# Substitutions in a nanobody against a protein weakly resembling a bacterial toxin

The starting design was a 121-residue nanobody that lay across the strands of its target, a small protein with weak similarity to a bacterial toxin. All structures and binding effects here were computed, with each verdict reflecting how a predicted interface was rated; nothing was measured.

Target: MEFNWSDDKNNLLLELRNVCFEDVVTSISNGKLLNIEKNPSKNFDNQYCLVVEISHYVYVVPFIKDKDLFFLKTIFPSRKQTKKYLGG

Starting binder: QVQLVESGGGMVQPGGSLRLSCAASGFTSRKTVMHWVRRAPGKGPEWVSTINGGGDFTSYADSVEGRFTISRDNAKNTLYLQMNSLKPEDTALYYCAKLLFGVNRGGPDYWGQGTQVTVSS

In silico complex, binder last:
Amino acid sequence: MEFNWSDDKNNLLLELRNVCFEDVVTSISNGKLLNIEKNPSKNFDNQYCLVVEISHYVYVVPFIKDKDLFFLKTIFPSRKQTKKYLGG
Amino acid sequence: QVQLVESGGGMVQPGGSLRLSCAASGFTSRKTVMHWVRRAPGKGPEWVSTINGGGDFTSYADSVEGRFTISRDNAKNTLYLQMNSLKPEDTALYYCAKLLFGVNRGGPDYWGQGTQVTVSS
Repeated sequence: MEFNWSDDKNNLLLELRNVCFEDVVTSISNGKLLNIEKNPSKNFDNQYCLVVEISHYVYVVPFIKDKDLFFLKTIFPSRKQTKKYLGG
Repeated sequence: QVQLVESGGGMVQPGGSLRLSCAASGFTSRKTVMHWVRRAPGKGPEWVSTINGGGDFTSYADSVEGRFTISRDNAKNTLYLQMNSLKPEDTALYYCAKLLFGVNRGGPDYWGQGTQVTVSS
């Protein structure tokens, strides 16, 4: 299972949301991949998202799968998923 | 405490089939992402397959796609790997895991002891 992403997007996420794709990979590596769920957005029908815990909060990471490669698109913080998986 | 116990391995000729099982205990009712990982003799760990909590998302390594099928029965808290068209290259110790391979996060709570699959004529 391999991960990749856009460097430009990664830099933007770090600047605007103080989170990056390396944080996602590190959290998955530490057993914090909580689930893989369908993207609820109609614009991305049948796309899936990684549901990951980073620093006691839950993030939703849409991705595209190409063979063994998981191309990560973006990182959203999610209050709904935080309540669902971490309790709150 | 989570414990994972793999079973169903054995010796089989090329072209044969086996079905591996992974029984999970210590989980309450929470469905989690699970993986199959294998370790061939003299080689490092290799990711084989992933299934999400609901079972609607599955993914496979290129080397096994089309031949292996991951599934789960959440009522029995059990994970399966159906292996068809087995090749000598599939010979390995097979583990179910909560963690992705290549990450060390502790003891046997995240890894089973493995079940041996040997494909030989």

Numbering is sequential along each chain, with no antibody scheme. In binder CDR2, Asn52, Gly53 and Asp56 hydrogen-bonded to target Ile36, Asn35 and Tyr48, respectively, while Phe57 rested on target Ile36, Tyr48, Phe63 and Phe70. Val33 in CDR1 covered target Leu33, Asn35 and Ile36. CDR3 reached the target helix around Ile28, and the framework met target Met1, Lys67 and Asp68.

Each mutant was compared with its parent, the best design at that point. Residues belong to the binder unless labelled as the target's.

## 1. p.Leu100Met

With p.Leu100Met in CDR3, predicted binding held about level, and the parent stayed. Leucine had touched target Met1 and Ile28, whereas the more flexible methionine kept only Met1. Framework Asp62 also lost its backbone hydrogen bond to target Asp68, apparently at little cost.

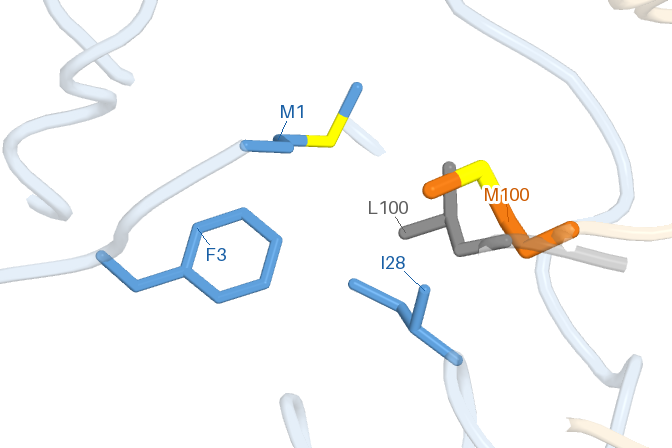
p.Leu100Met beside target Met1, Phe3 and Ile28, with the old side chain gray, the new one orange and target residues blue. Dashes in these pictures mark polar contacts in a single prediction; the text follows the consensus of the predictions, so the two can differ.

## 2. p.Leu99Ile

Carrying p.Leu99Ile in CDR3, the binder was predicted to bind better and became the parent. Both isomers sat against target Gly31, and framework Trp47 gained contact with target Asp68. Branching nearer the backbone may have suited the close approach that a glycine allows.

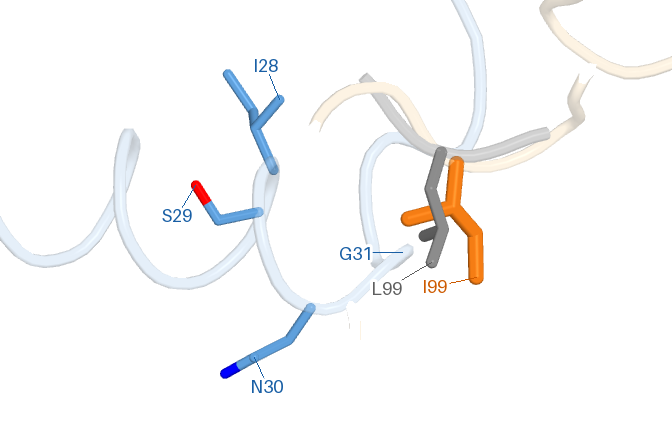
p.Leu99Ile beside target Ile28 through Gly31.

## 3. p.Val33Ile

The CDR1 substitution p.Val33Ile was predicted to leave binding about unchanged and was not kept. Valine in this parent touched target Leu33 and Asn35. Isoleucine added target Leu34 and Ile36, but Asp62 lost contact with target Lys67, perhaps offsetting the extra packing.

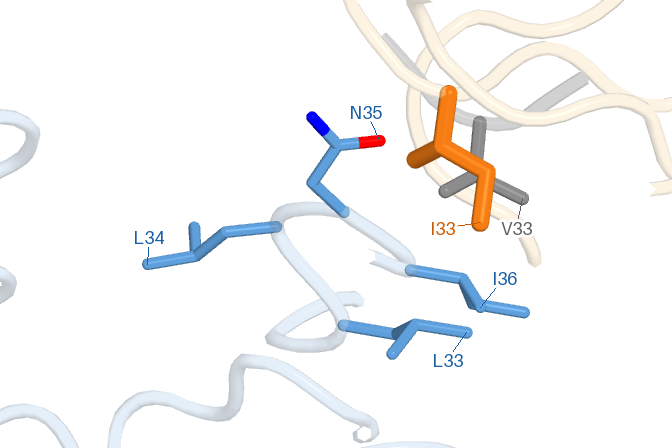
p.Val33Ile beside target Leu33 through Ile36.

## 4. p.Val33Ser, p.Ser59Arg and p.Val103Gly

With p.Val33Ser, p.Ser59Arg and p.Val103Gly, one in each CDR, expected affinity fell steeply, so the parent stayed. The mutant could not be placed reliably on the target. Plausible liabilities were removing hydrophobic bulk beside target Leu33 and putting a positive charge beside target Lys65, but the effects could not be separated.

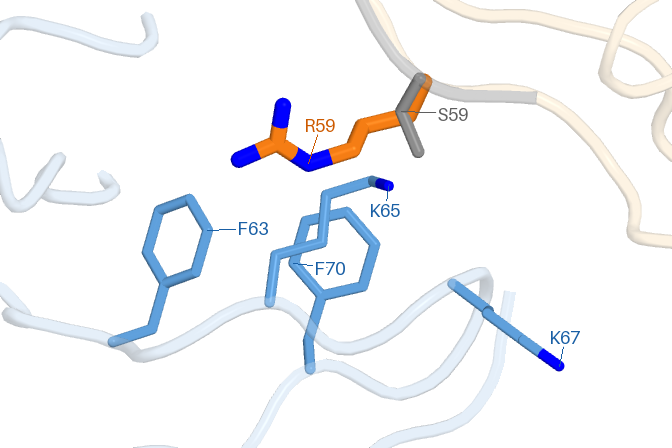
p.Ser59Arg, laid onto the parent's pose, near target Phe63, Lys65, Lys67 and Phe70.

## 5. p.Val33Thr

In the model, p.Val33Thr made the binder weaker than the parent, and valine remained. Threonine, similar in shape but polar, traded packing on target Leu33 and Asn35 for hydrogen bonds to target Asn35 and the Ile36 backbone. Arg30 also reached target Tyr85. The new bonds probably failed to repay the cost of stripping water from a hydroxyl.

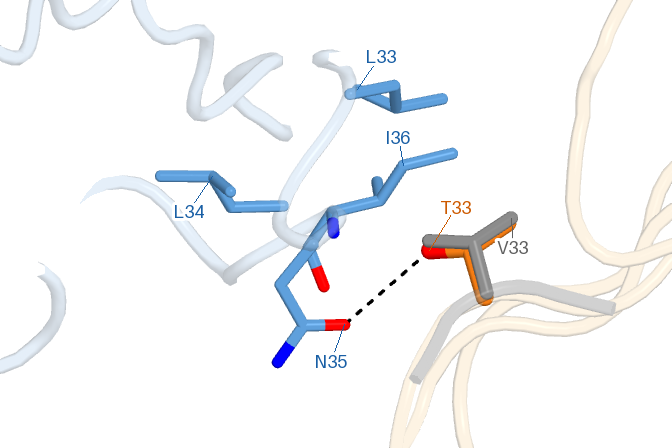
p.Val33Thr beside target Leu33 through Ile36.

## 6. p.Asp56Asn

For p.Asp56Asn in CDR2, predicted binding worsened sharply, and aspartate stayed. It had hydrogen-bonded to target Tyr48 through both backbone and side chain; the mutant gave no trustworthy complex. Since asparagine is nearly the same size, the charge or hydrogen-bond pattern of the carboxylate probably mattered.

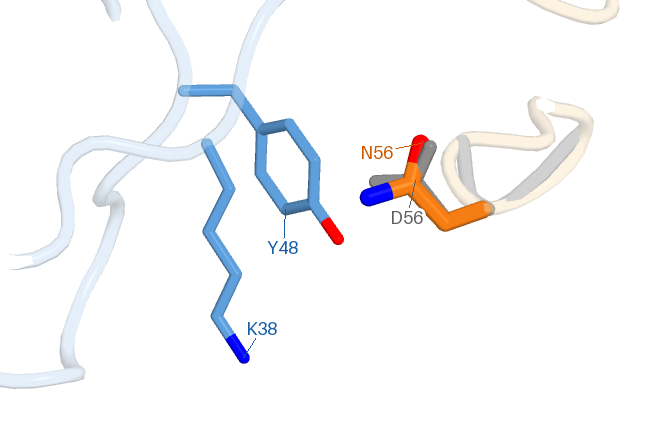
p.Asp56Asn near target Lys38 and Tyr48.

## 7. p.Asp56Asn, p.Ile99Leu and p.Arg105Leu

Carrying p.Asp56Asn, p.Ile99Leu and p.Arg105Leu, the binder was predicted to bind far worse and was set aside. Its placement was again uncertain. The change at 56 had been damaging alone, and that at 99 undid an earlier gain. Little could therefore be learned about Arg105, which had no consistent target partner.

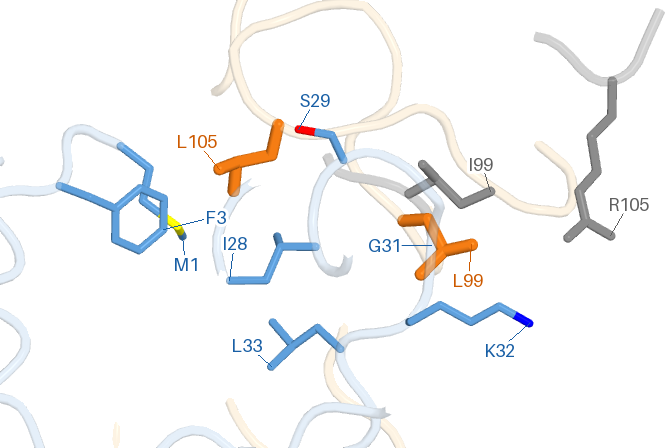
p.Ile99Leu and p.Arg105Leu with target residues including Met1, Ile28, Ser29 and Gly31.

## 8. p.Gly53Arg

The CDR2 substitution p.Gly53Arg was predicted to strengthen binding and was carried forward. Arginine preserved the backbone hydrogen bond to target Asn35 and laid its long side chain against target Asn35 and Tyr85, probably filling space that glycine left empty. Elsewhere, Tyr60 gained a backbone hydrogen bond to target Lys65, and Asp62 no longer sat near the like charge of target Asp68. Trp47 and Phe57 each gave up some packing.

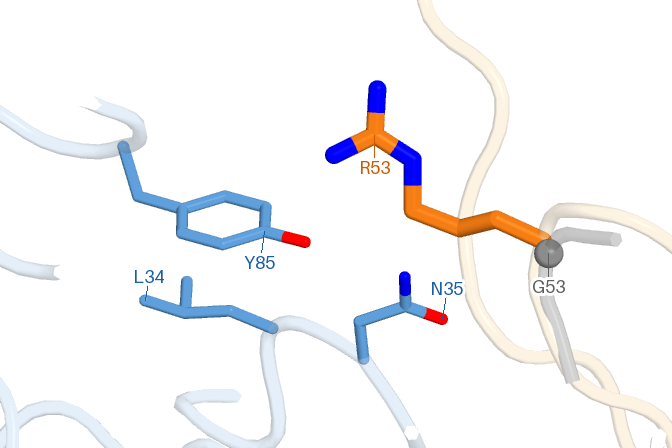
p.Gly53Arg beside target Leu34, Asn35 and Tyr85.

## 9. p.Gly102Pro

With p.Gly102Pro in CDR3, expected affinity rose, giving a new parent. Glycine had made no lasting contact, and proline only grazed target Ser29. So light a touch explained little, but proline restricts the backbone and may have steadied the loop.

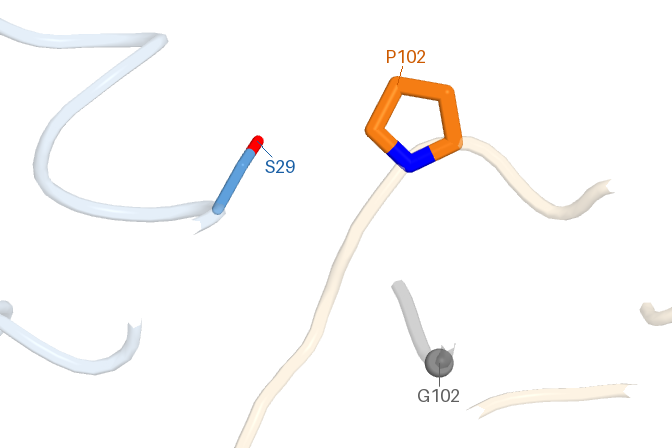
p.Gly102Pro near target Ser29, with the old binder laid onto the new pose.

## 10. p.Ser59Glu, p.Ile99His and p.Phe101Tyr

Together, p.Ser59Glu, p.Ile99His and p.Phe101Tyr made the modelled binding far weaker, and none was kept. Glu59 formed a salt bridge with target Lys65 and reached target Phe70, His99 stayed against target Gly31, and the faint contact at 101 moved from target Ser29 to Met1. These contacts did not explain the loss. Crowding at 59 or polarity at 99 may have contributed.

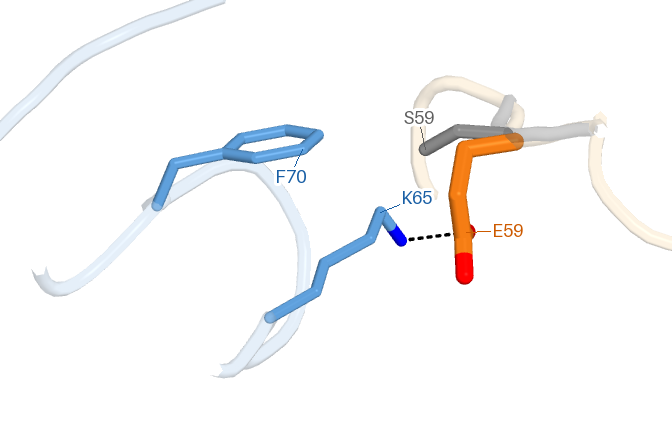
p.Ser59Glu beside target Lys65 and Phe70.

## 11. p.Arg53Leu, p.Phe101Asn and p.Val103Gly

For p.Arg53Leu, p.Phe101Asn and p.Val103Gly, predicted binding improved, and all three entered the parent. Contacts hardly changed: Leu53 kept the backbone bond and packing with target Asn35, Asn101 brushed target Ser29 as phenylalanine had, and position 103 still lacked a regular partner. Shedding largely unused hydrophobic groups from CDR3 was one possible reason.

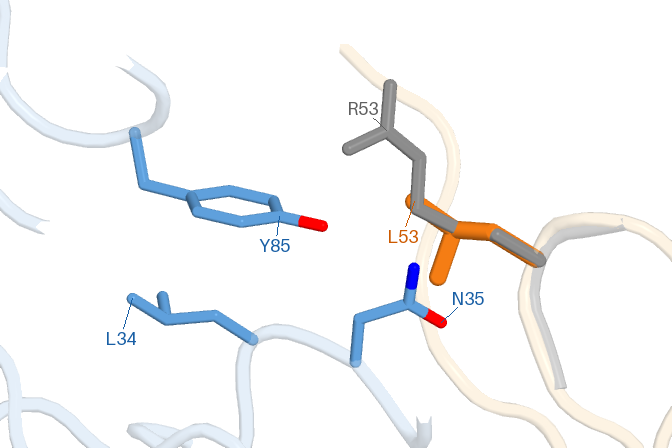
p.Arg53Leu beside target Leu34, Asn35 and Tyr85.

## 12. p.Leu53Arg

Carrying p.Leu53Arg alone, the binder was predicted to bind worse, so leucine stayed. Both residues packed against target Asn35 and bonded to it through the backbone. Leucine was thus preferred in this background, although the contacts did not show why.

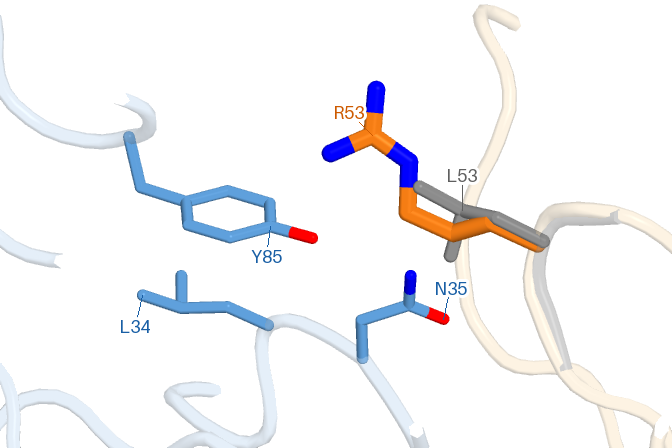
p.Leu53Arg beside target Leu34, Asn35 and Tyr85.

## 13. p.Ser59Arg

On its own, p.Ser59Arg in CDR2 was predicted to weaken binding greatly and was dropped. Arginine kept serine's contact with target Lys65, and both it and Phe57 gained contact with target Phe70. Repulsion from the lysine was plausible, but glutamate had also appeared in a much poorer mutant, so the site may simply have favored a small residue.

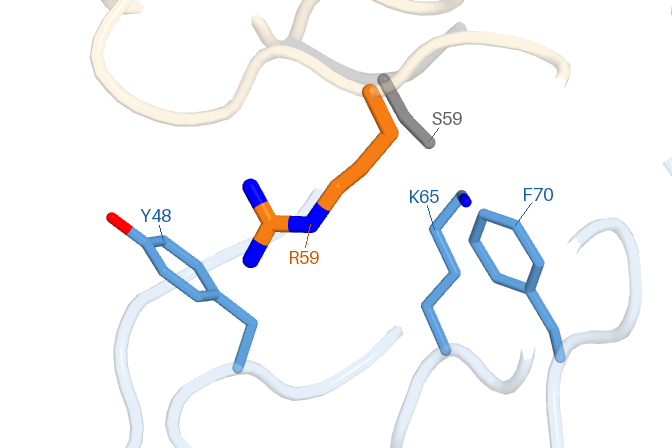
p.Ser59Arg near target Tyr48, Lys65 and Phe70.

## 14. p.Phe57Val

With p.Phe57Val in CDR2, expected affinity dropped a long way, and the parent stood. Valine still touched target Ile36 and Tyr48, but exchanged target Phe63 for Lys38. Neighboring Asp56 lost its hydrogen bonds to target Tyr48. The ring of Phe57 probably both covered the hydrophobic patch and positioned the loop.

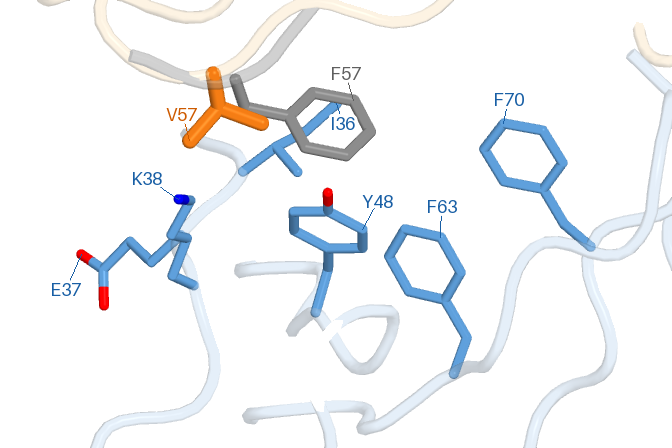
p.Phe57Val among target Ile36, Lys38, Tyr48, Phe63 and Phe70.

## 15. p.Ser29Phe, p.Leu53Arg and p.Arg105Asn

In the model, p.Ser29Phe, p.Leu53Arg and p.Arg105Asn made the binder stronger, and this mutant became the parent. Arg53 kept the interactions with target Asn35, adding a hydrogen bond to the target Leu34 backbone and packing against target Tyr85. Position 29 in CDR1 had no stable contact before or after, and 105 lost a glancing touch on target Asn30. Val33 lost contact with target Ile36, and Asp56 its side-chain bond to target Tyr48. Since arginine alone had been unfavorable, one or both companions probably helped, perhaps by shifting the loops.

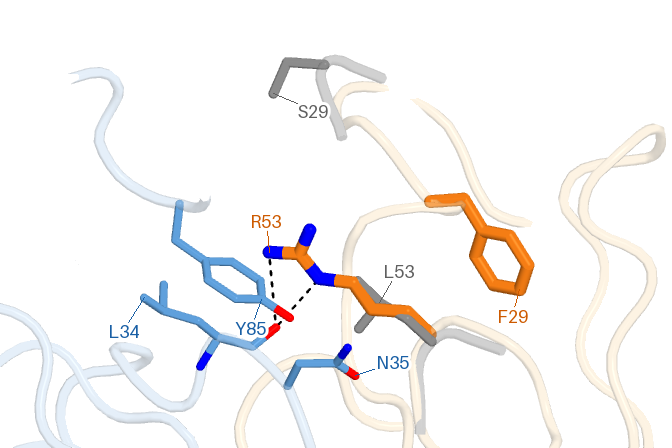
p.Leu53Arg and p.Ser29Phe with target Leu34, Asn35 and Tyr85.

## 16. p.Arg53Ser, p.Ile99Leu and p.Asn101Phe

For p.Arg53Ser, p.Ile99Leu and p.Asn101Phe, predicted binding worsened, and the parent was retained. Ser53 hydrogen-bonded to target Asn35 but lost arginine's packing and its bond to target Leu34. Leu99 stayed on target Gly31, Phe101 settled against target Phe3, Ile28 and Ser29, and Val33 and Asp56 recovered their lost contacts. The shorter side chain at 53 and the return to leucine may have outweighed those gains, though neither was isolated here.

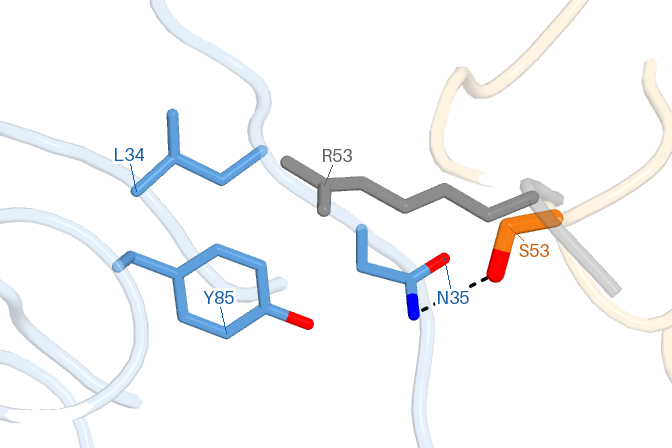
p.Arg53Ser beside target Leu34, Asn35 and Tyr85.

## The resulting design and what the target favored

Mutant 15 was the best overall, with a confidently modelled interface and far better predicted binding than the start. It carried p.Ser29Phe, p.Gly53Arg, p.Leu99Ile, p.Phe101Asn, p.Gly102Pro, p.Val103Gly and p.Arg105Asn.

Final binder: QVQLVESGGGMVQPGGSLRLSCAASGFTFRKTVMHWVRRAPGKGPEWVSTINRGGDFTSYADSVEGRFTISRDNAKNTLYLQMNSLKPEDTALYYCAKILNPGNNGGPDYWGQGTQVTVSS

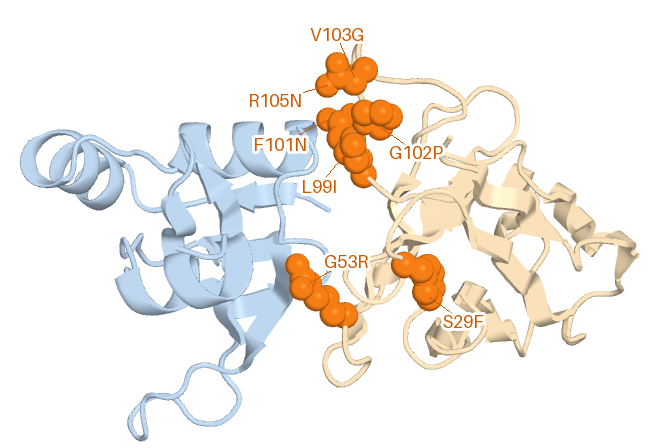
The final complex, with the target pale blue, the binder pale orange and side chains that differ from the start as orange spheres.

The predictions favored an interface centered on CDR2, with Asn52 and residue 53 hydrogen-bonded along the target Leu34 to Ile36 strand, and aromatic Phe57 over target Ile36, Tyr48 and Phe63. Position 53 did best with a side chain long enough to pack on target Asn35, either leucine or arginine depending on the background. Around that center, they favored a branched hydrophobic residue at 33, aspartate at 56, a small serine at 59, isoleucine at 99 and proline at 102. Leu100 and framework Trp47, Tyr60 and Asp62 supplied supporting contacts.

The predictions argued against making 33 polar, replacing Asp56 with its amide, shrinking Phe57 or placing a large charged residue at 59. Extra hydrogen bonds, salt bridges or packing did not by themselves ensure better predicted binding.